Target, a bacteriophage protein: MATTKNRNTPTRIGFRRSAPVAADAVCHAGAIAVLNATGYAAPATTATGLTALGVFHHYQDNTGGADGDQVVEIERGFFHFANSAGADEITRAAIGSVCYLVDDETVAATDGTASRSPAGIVDDVDEHGVWVCIDPTNGVAASA

Starting antibody Fv: VH: QVQLVQSGAEVKKPGSSVKVSCKASGGTSDNLVISWVRQAPGQGLEWMGGIILSYGTANYAQKFQGRVTITADESSAYMELSSLRSEDTAVYYCATFPIEKAGGLFGYWGQGTLVTVSS VL: DIQMTQSPSTLSASVGDRVTITCRASQNINTFVAWYQQKPGKAPNLLIYKADTLETGVPSRFSGSGSGTEFTLTISSLQPDDLATYYCQQYLKGATFGQGTKVEVK

The two are predicted to dock like this:
Amino acid sequence: MATTKNRNTPTRIGFRRSAPVAADAVCHAGAIAVLNATGYAAPATTATGLTALGVFHHYQDNTGGADGDQVVEIERGFFHFANSAGADEITRAAIGSVCYLVDDETVAATDGTASRSPAGIVDDVDEHGVWVCIDPTNGVAASA
Amino acid sequence: QVQLVQSGAEVKKPGSSVKVSCKASGGTSDNLVISWVRQAPGQGLEWMGGIILSYGTANYAQKFQGRVTITADESSAYMELSSLRSEDTAVYYCATFPIEKAGGLFGYWGQGTLVTVSS
Amino acid sequence: DIQMTQSPSTLSASVGDRVTITCRASQNINTFVAWYQQKPGKAPNLLIYKADTLETGVPSRFSGSGSGTEFTLTISSLQPDDLATYYCQQYLKGATFGQGTKVEVK
């Protein structure tokens, strides 16, 4: 229904969100966090159907647990990760383009013959790695 | 150093299916992706889909969605094409890229498998 | 889907000629182009990746260039061993090949 009076809409701020952790997942602080196909947080890997969430804010260990037995905080933002080598290297020409998840600390320029999920938008590239903007709400997953 | 060895040539009737195997050896890693590329006689190369060998997750080109099934075990990938027609007569290649050059390149190719579809 | 349009379809050249093959992408693919050589009855061989980087063991007479949507494979001095069909391939998203360029002796 359209409103006919003022609405007390709940709000939230900040770049951290809690997420339930996938069964057996080990989340290392600073590693790339994804939402898996069933809606649980896990470390990034080479797979399709993952949604990049950001980085794990702290260590969490769900070894031996079922889906959701642990909870982890995940921070969205601009983060520095390892570049891929050779054919998959992200160059400065890719600034402003989507890059792809290789593992929980490494990104690549290409989708690896449709084997990878989007990580985020390349913000900058230096000799030590790649700055990536990861925000699950900025439309990267929808445009992939 | 990856070697890809494919199953032998096949002759099939229209409406049947074919399953081609591709065994990977040497230098295999967790993130090896095996793709299937076909080439009809006198025609160009056409990517059909691929599979992540370690996870068994398959991806398909839109043209082949619903007719192709790609599966894997520990060191082999399998491509099954159903409802065969004469225009499916082609050489079917499996291909992958070197582990140290991750990406969507095809640096290593199988020898090819000729599939002939005739009545 | 990213389409790759290759020209010419057939190219006749003499040994020693400079040969140029062009590939055009339907959208910006940065430098994520590979070039392959295929001889009759054989699987393709990777020549060039990332638009301009030669694969190990590829003769230095082969070179690549381009970015964005326009890409070029050049053979500086054609040799008899270079008579083959050449394909470009984008690898930014999935894989798409050009239709091929057959290089023949004039």

The site is mostly loop, chiefly A85–T91 and A109–R116, with small residues surrounding the acidic D88, E89 and D111. Binder residues carry H: (heavy) or L: (light) and are numbered sequentially along each chain; target residues have no prefix. Nothing here is measured: all structures and binding effects come from a model.

## Design 1

The H:I52H, H:G103Y variant is predicted to roughly keep its affinity. Histidine still packs on T46 but loses S115. Tyrosine trades the glycine's backbone hydrogen bond to D88 for packing on G112 and R116, while H:A102 settles against D88. Gains and losses may cancel, and the starting design remains the running best.

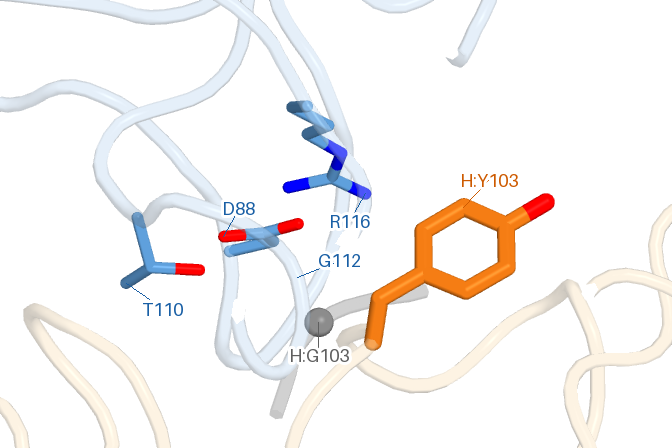
H:G103Y near D88, G112 and R116, with old side chains gray, new ones orange and target residues blue. These views use one predicted model apiece and draw its polar contacts as dashes; a bond that most other predictions lack is treated as absent in the text.

## Design 2

Due to H:L105M and L:Y91D, the modelled interaction is severely undermined. Both original residues pack on A87, and L:Y91 also hydrogen-bonds to its backbone and rests on T110. The variant cannot be placed reliably. A short carboxylate plausibly makes a poor substitute for a ring beside an acidic loop, though methionine may contribute.

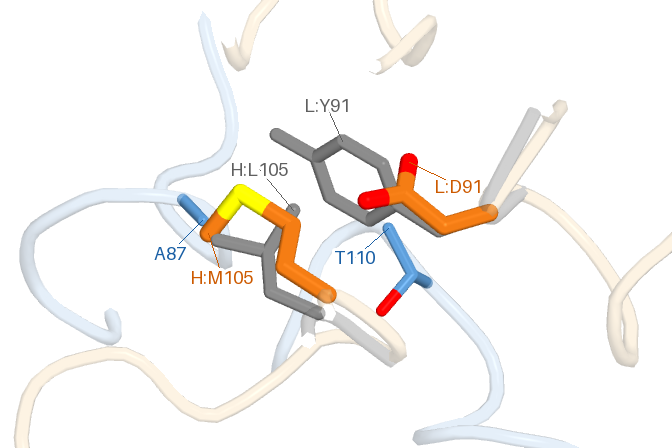
L:Y91D and H:L105M beside A87 and T110.

## Design 3

H:F97Y and L:F32Y leave the antibody a stronger predicted binder. L:Y32 preserves the ring packing on A109 and T110, and its added hydroxyl allows a hydrogen bond to the E89 backbone. Heavy position 97 goes from grazing T113 to no persistent contact. The new bond is a plausible explanation, though not isolated. This becomes the running best.

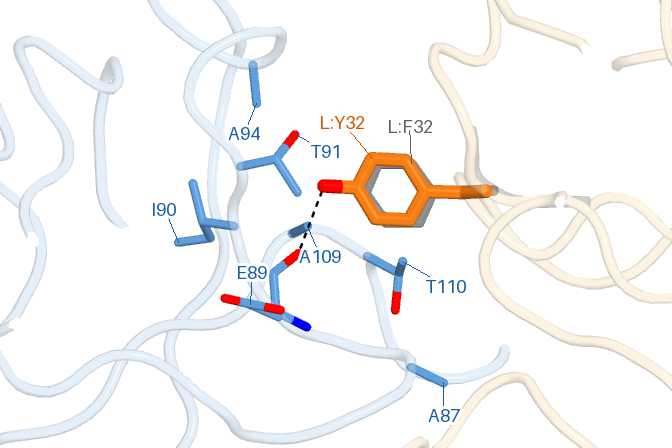
L:F32Y among E89, A109 and T110.

## Design 4

The L:K50P, L:L92N variant is predicted to lose much of its affinity. In the running best, L:K50 forms a salt bridge with E89, and L:L92 bonds backbone to backbone with D111. The variant's pose is uncertain. Proline cannot supply the charge and may distort its loop; asparagine's share is unknown.

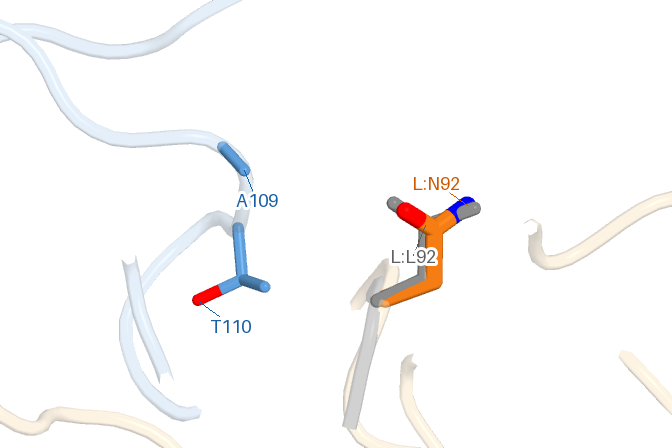
L:L92N beside A109 and T110.

## Design 5

With H:G104Y and L:L92A, the computed interaction is greatly weakened. H:G104 only brushes G112 and T113, and no dependable pose emerges for the variant. Alanine could in principle keep the backbone bond to D111, so suspicion falls on a bulky ring where glycine may provide clearance or a special backbone turn.

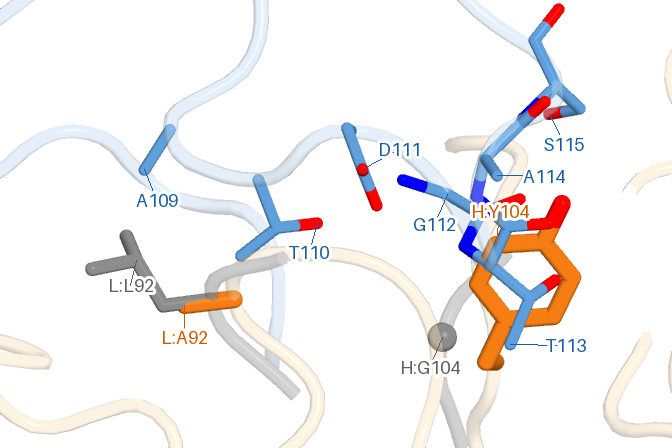
L:L92A and H:G104Y laid onto the earlier pose, beside A109–S115.

## Design 6

H:E100P and L:Y32F leave a far weaker predicted binder, with no trustworthy pose. Phenylalanine lacks the hydroxyl for the E89 backbone, but the starting design manages without it. H:E100 merely skims A85, so proline may add damage by constraining the CDR-H3 backbone.

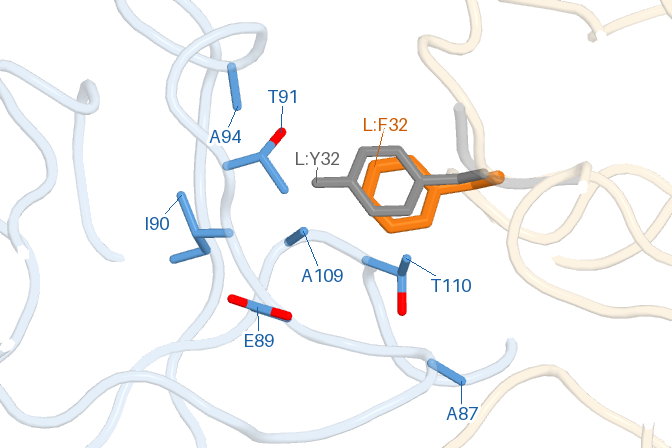
L:Y32F near E89, A109 and T110.

## Design 7

The H:I52V, H:A102G variant gains predicted affinity. Valine loosens the packing on T46 and S115 to a light touch. Glycine, like alanine, brushes A87 and D88, and now A85 too, while neighbouring H:K101 gains a backbone-to-backbone hydrogen bond with A87. Glycine's flexibility may let the loop reach that bond. Both changes enter the running best.

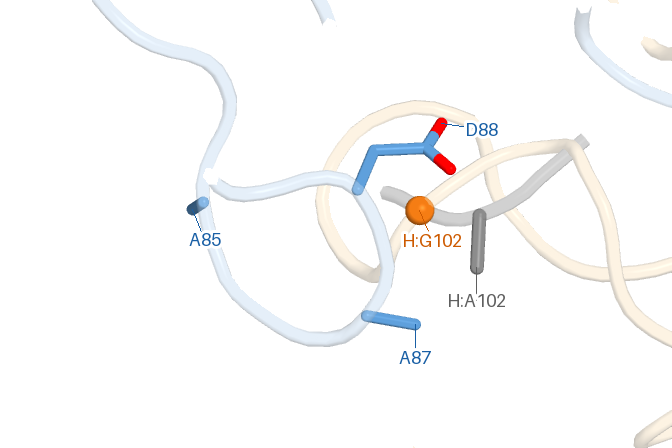
H:A102G beside A85, A87 and D88.

## Design 8

Due to H:Y55S and L:K50R, the predicted interaction is reinforced. Serine gives up the tyrosine's packing on A47. Arginine retains lysine's hydrogen bond to the G86 backbone and salt bridge with E89, and also packs against E89. Its broad, flat guanidinium group may suit this spot better. The pair is carried forward as the running best.

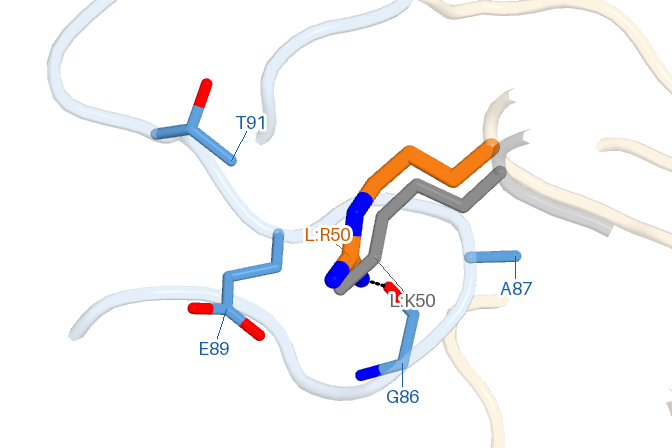
L:K50R next to G86 and E89.

## Design 9

H:V33F and H:E100R leave the antibody a weaker predicted binder. Phenylalanine turns glancing contacts into packing on T113 and S115, and H:G104 gains a backbone hydrogen bond to T113, but H:F106 loses its packing there. The rings may compete for space. Arginine, like glutamate, only grazes A85, and now D103 as well.

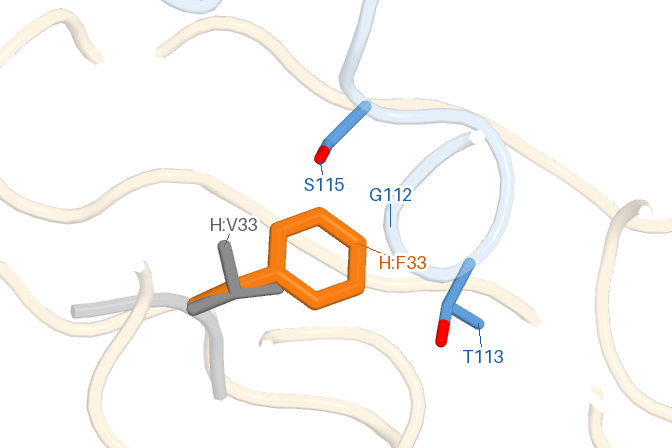
H:V33F near G112, T113 and S115.

## Design 10

The H:Y97P, L:L92M variant loses predicted affinity. Methionine keeps the backbone bond to D111, proline gives up only a faint touch on A87, and H:G103 gains a backbone bond to D88. These contacts do not explain the loss; proline might disturb the base of CDR-H3.

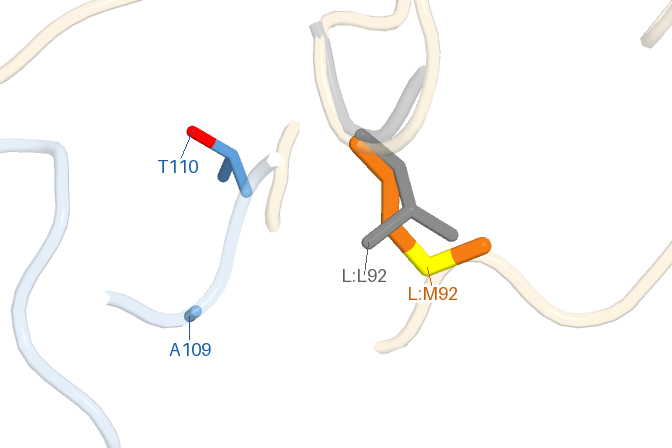
L:L92M beside A109 and T110.

## Design 11

Due to H:E100R and L:R50K, the modelled interaction is undermined. Lysine keeps the G86 bond and E89 salt bridge but loses arginine's packing on E89, which may account for some of the drop. H:R100 stays marginal at A85, forming no salt bridge despite the acidic site.

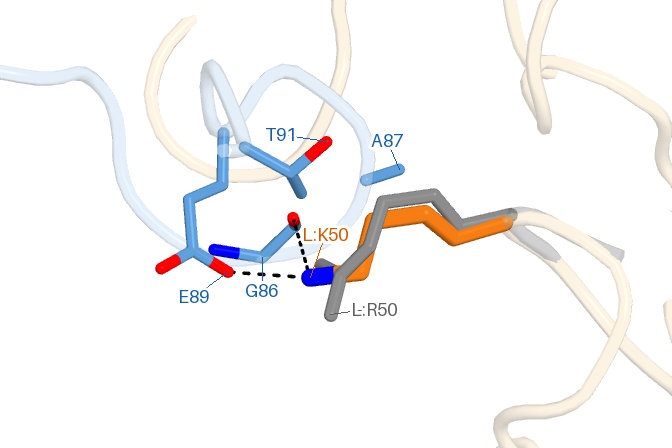
L:R50K beside G86 and E89.

## Design 12

H:K101E and L:R50K leave a weaker predicted binder. The packing on E89 again disappears. H:E101 keeps the backbone bond to A87, but its negative charge may be unwelcome near the target's acidic loop. Either change could be responsible.

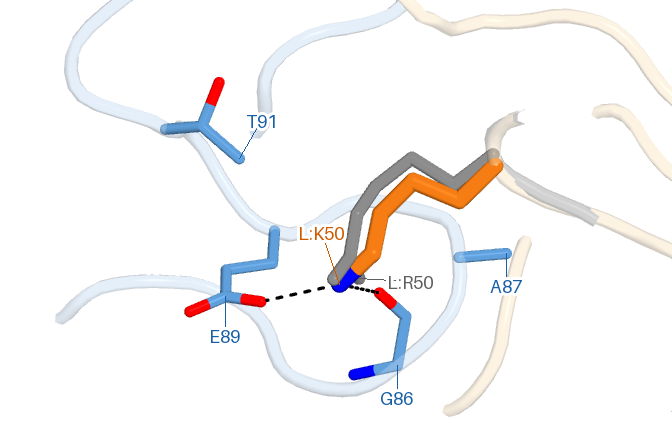
L:R50K with G86, A87 and E89.

## Design 13

The H:V33F, H:K101E variant is expected to lose affinity. Phenylalanine again packs on T113 and S115, this time without displacing H:F106, so competition between the rings cannot be a general explanation. The A87 backbone bond persists, and H:G103 gains one to D88. Contacts leave the loss unexplained, although charge repulsion remains possible.

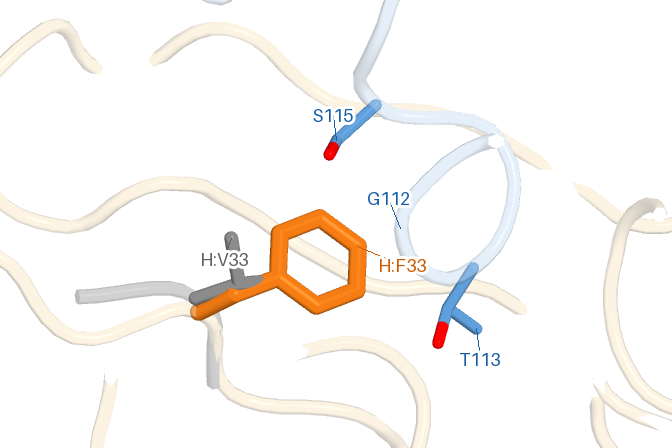
H:V33F with T113 and S115.

## Design 14

With H:K101M and L:N30I, the predicted interaction is essentially undisturbed. Methionine keeps the A87 backbone bond, suggesting that a positive charge is dispensable here. Isoleucine surrenders asparagine's hydrogen bond to the A93 backbone but extends the packing from A93 to A94, perhaps an even trade. H:G103 also bonds to D88. The running best stands.

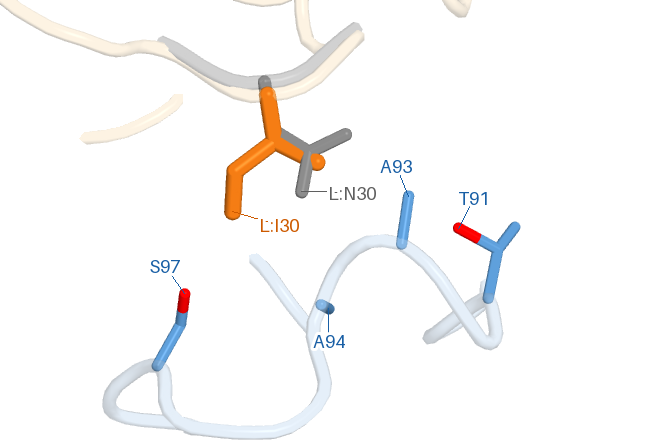
L:N30I near A93 and A94.

## Design 15

H:G103S and H:G104L leave a far weaker predicted binder. The glycines lie lightly against A87, D88, G112 and T113, whereas serine only brushes A85 and leucine finds no lasting contact. H:K101 loses its A87 bond and L:N30 its A93 packing, while H:Y97 now meets G112 and H:I99 meets T46. The pose apparently shifts, again suggesting that this turn poorly tolerates bulk.

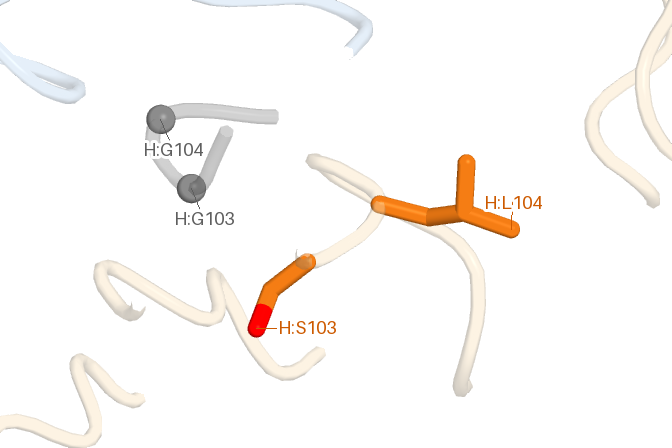
H:G103S and H:G104L, with the old binder laid onto the new pose and no target residue close enough to draw.

## Design 16

The L:R50S, L:Y91G variant suffers a large loss of predicted affinity. Serine forfeits the E89 contacts and the G86 bond. Glycine loses the bond and packing at A87 and only grazes T110. L:Y49 also stops packing on G86, and a new H:G103 bond to D88 does not compensate. Both replacements appear too short to reach their partners.

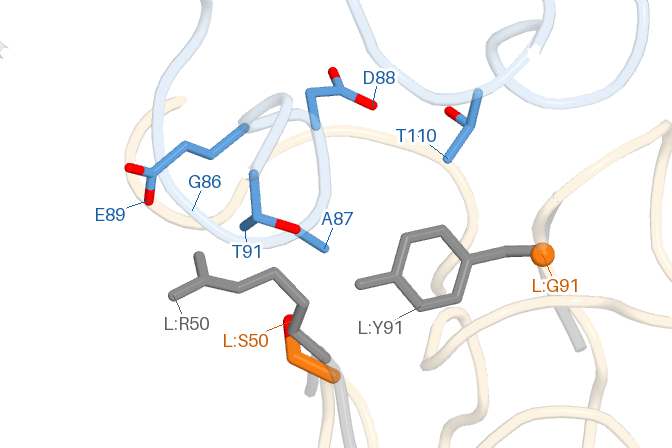
L:R50S and L:Y91G facing G86, A87, E89 and T110.

## What the target wants

Design 8 is the overall best, combining H:I52V, H:Y55S, H:F97Y, H:A102G, L:F32Y and L:K50R. It has a confidently modelled interface and is predicted to bind far better than the start.

Final sequence: VH: QVQLVQSGAEVKKPGSSVKVSCKASGGTSDNLVISWVRQAPGQGLEWMGGIVLSSGTANYAQKFQGRVTITADESSAYMELSSLRSEDTAVYYCATYPIEKGGGLFGYWGQGTLVTVSS VL: DIQMTQSPSTLSASVGDRVTITCRASQNINTYVAWYQQKPGKAPNLLIYRADTLETGVPSRFSGSGSGTEFTLTISSLQPDDLATYYCQQYLKGATFGQGTKVEVK

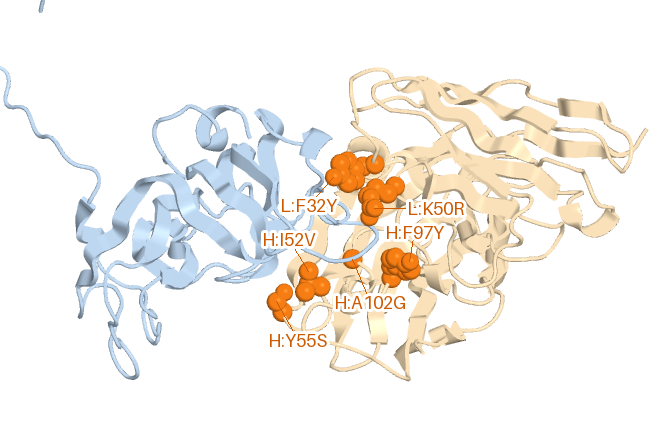
The final complex, with the target pale blue, the binder pale orange and changed side chains as orange spheres.

The predictions favor tyrosines at L:32 and L:91, which pack on small target residues while hydrogen-bonding to exposed backbone, and arginine at L:50 to engage G86 and E89. Hydrophobic side chains complete the surface: L:Y49 and H:L105 on A87, and H:W47 and H:F106 on T113. At the edges, L:N30 meets A93 and H:N59 meets A114.

Backbone bonds from H:K101 to A87, and from L:L92 and L:G94 to D111, put a premium on loop shape, and glycines at H:102 and H:104 appear to suit it. The predictions argue against bulk at H:104, short side chains at L:50 or L:91, and prolines at H:97, H:100 or L:50. Designs containing H:V33F, H:E100R or H:K101E also fare worse. Because every change comes paired with another, these single-position preferences remain inferences.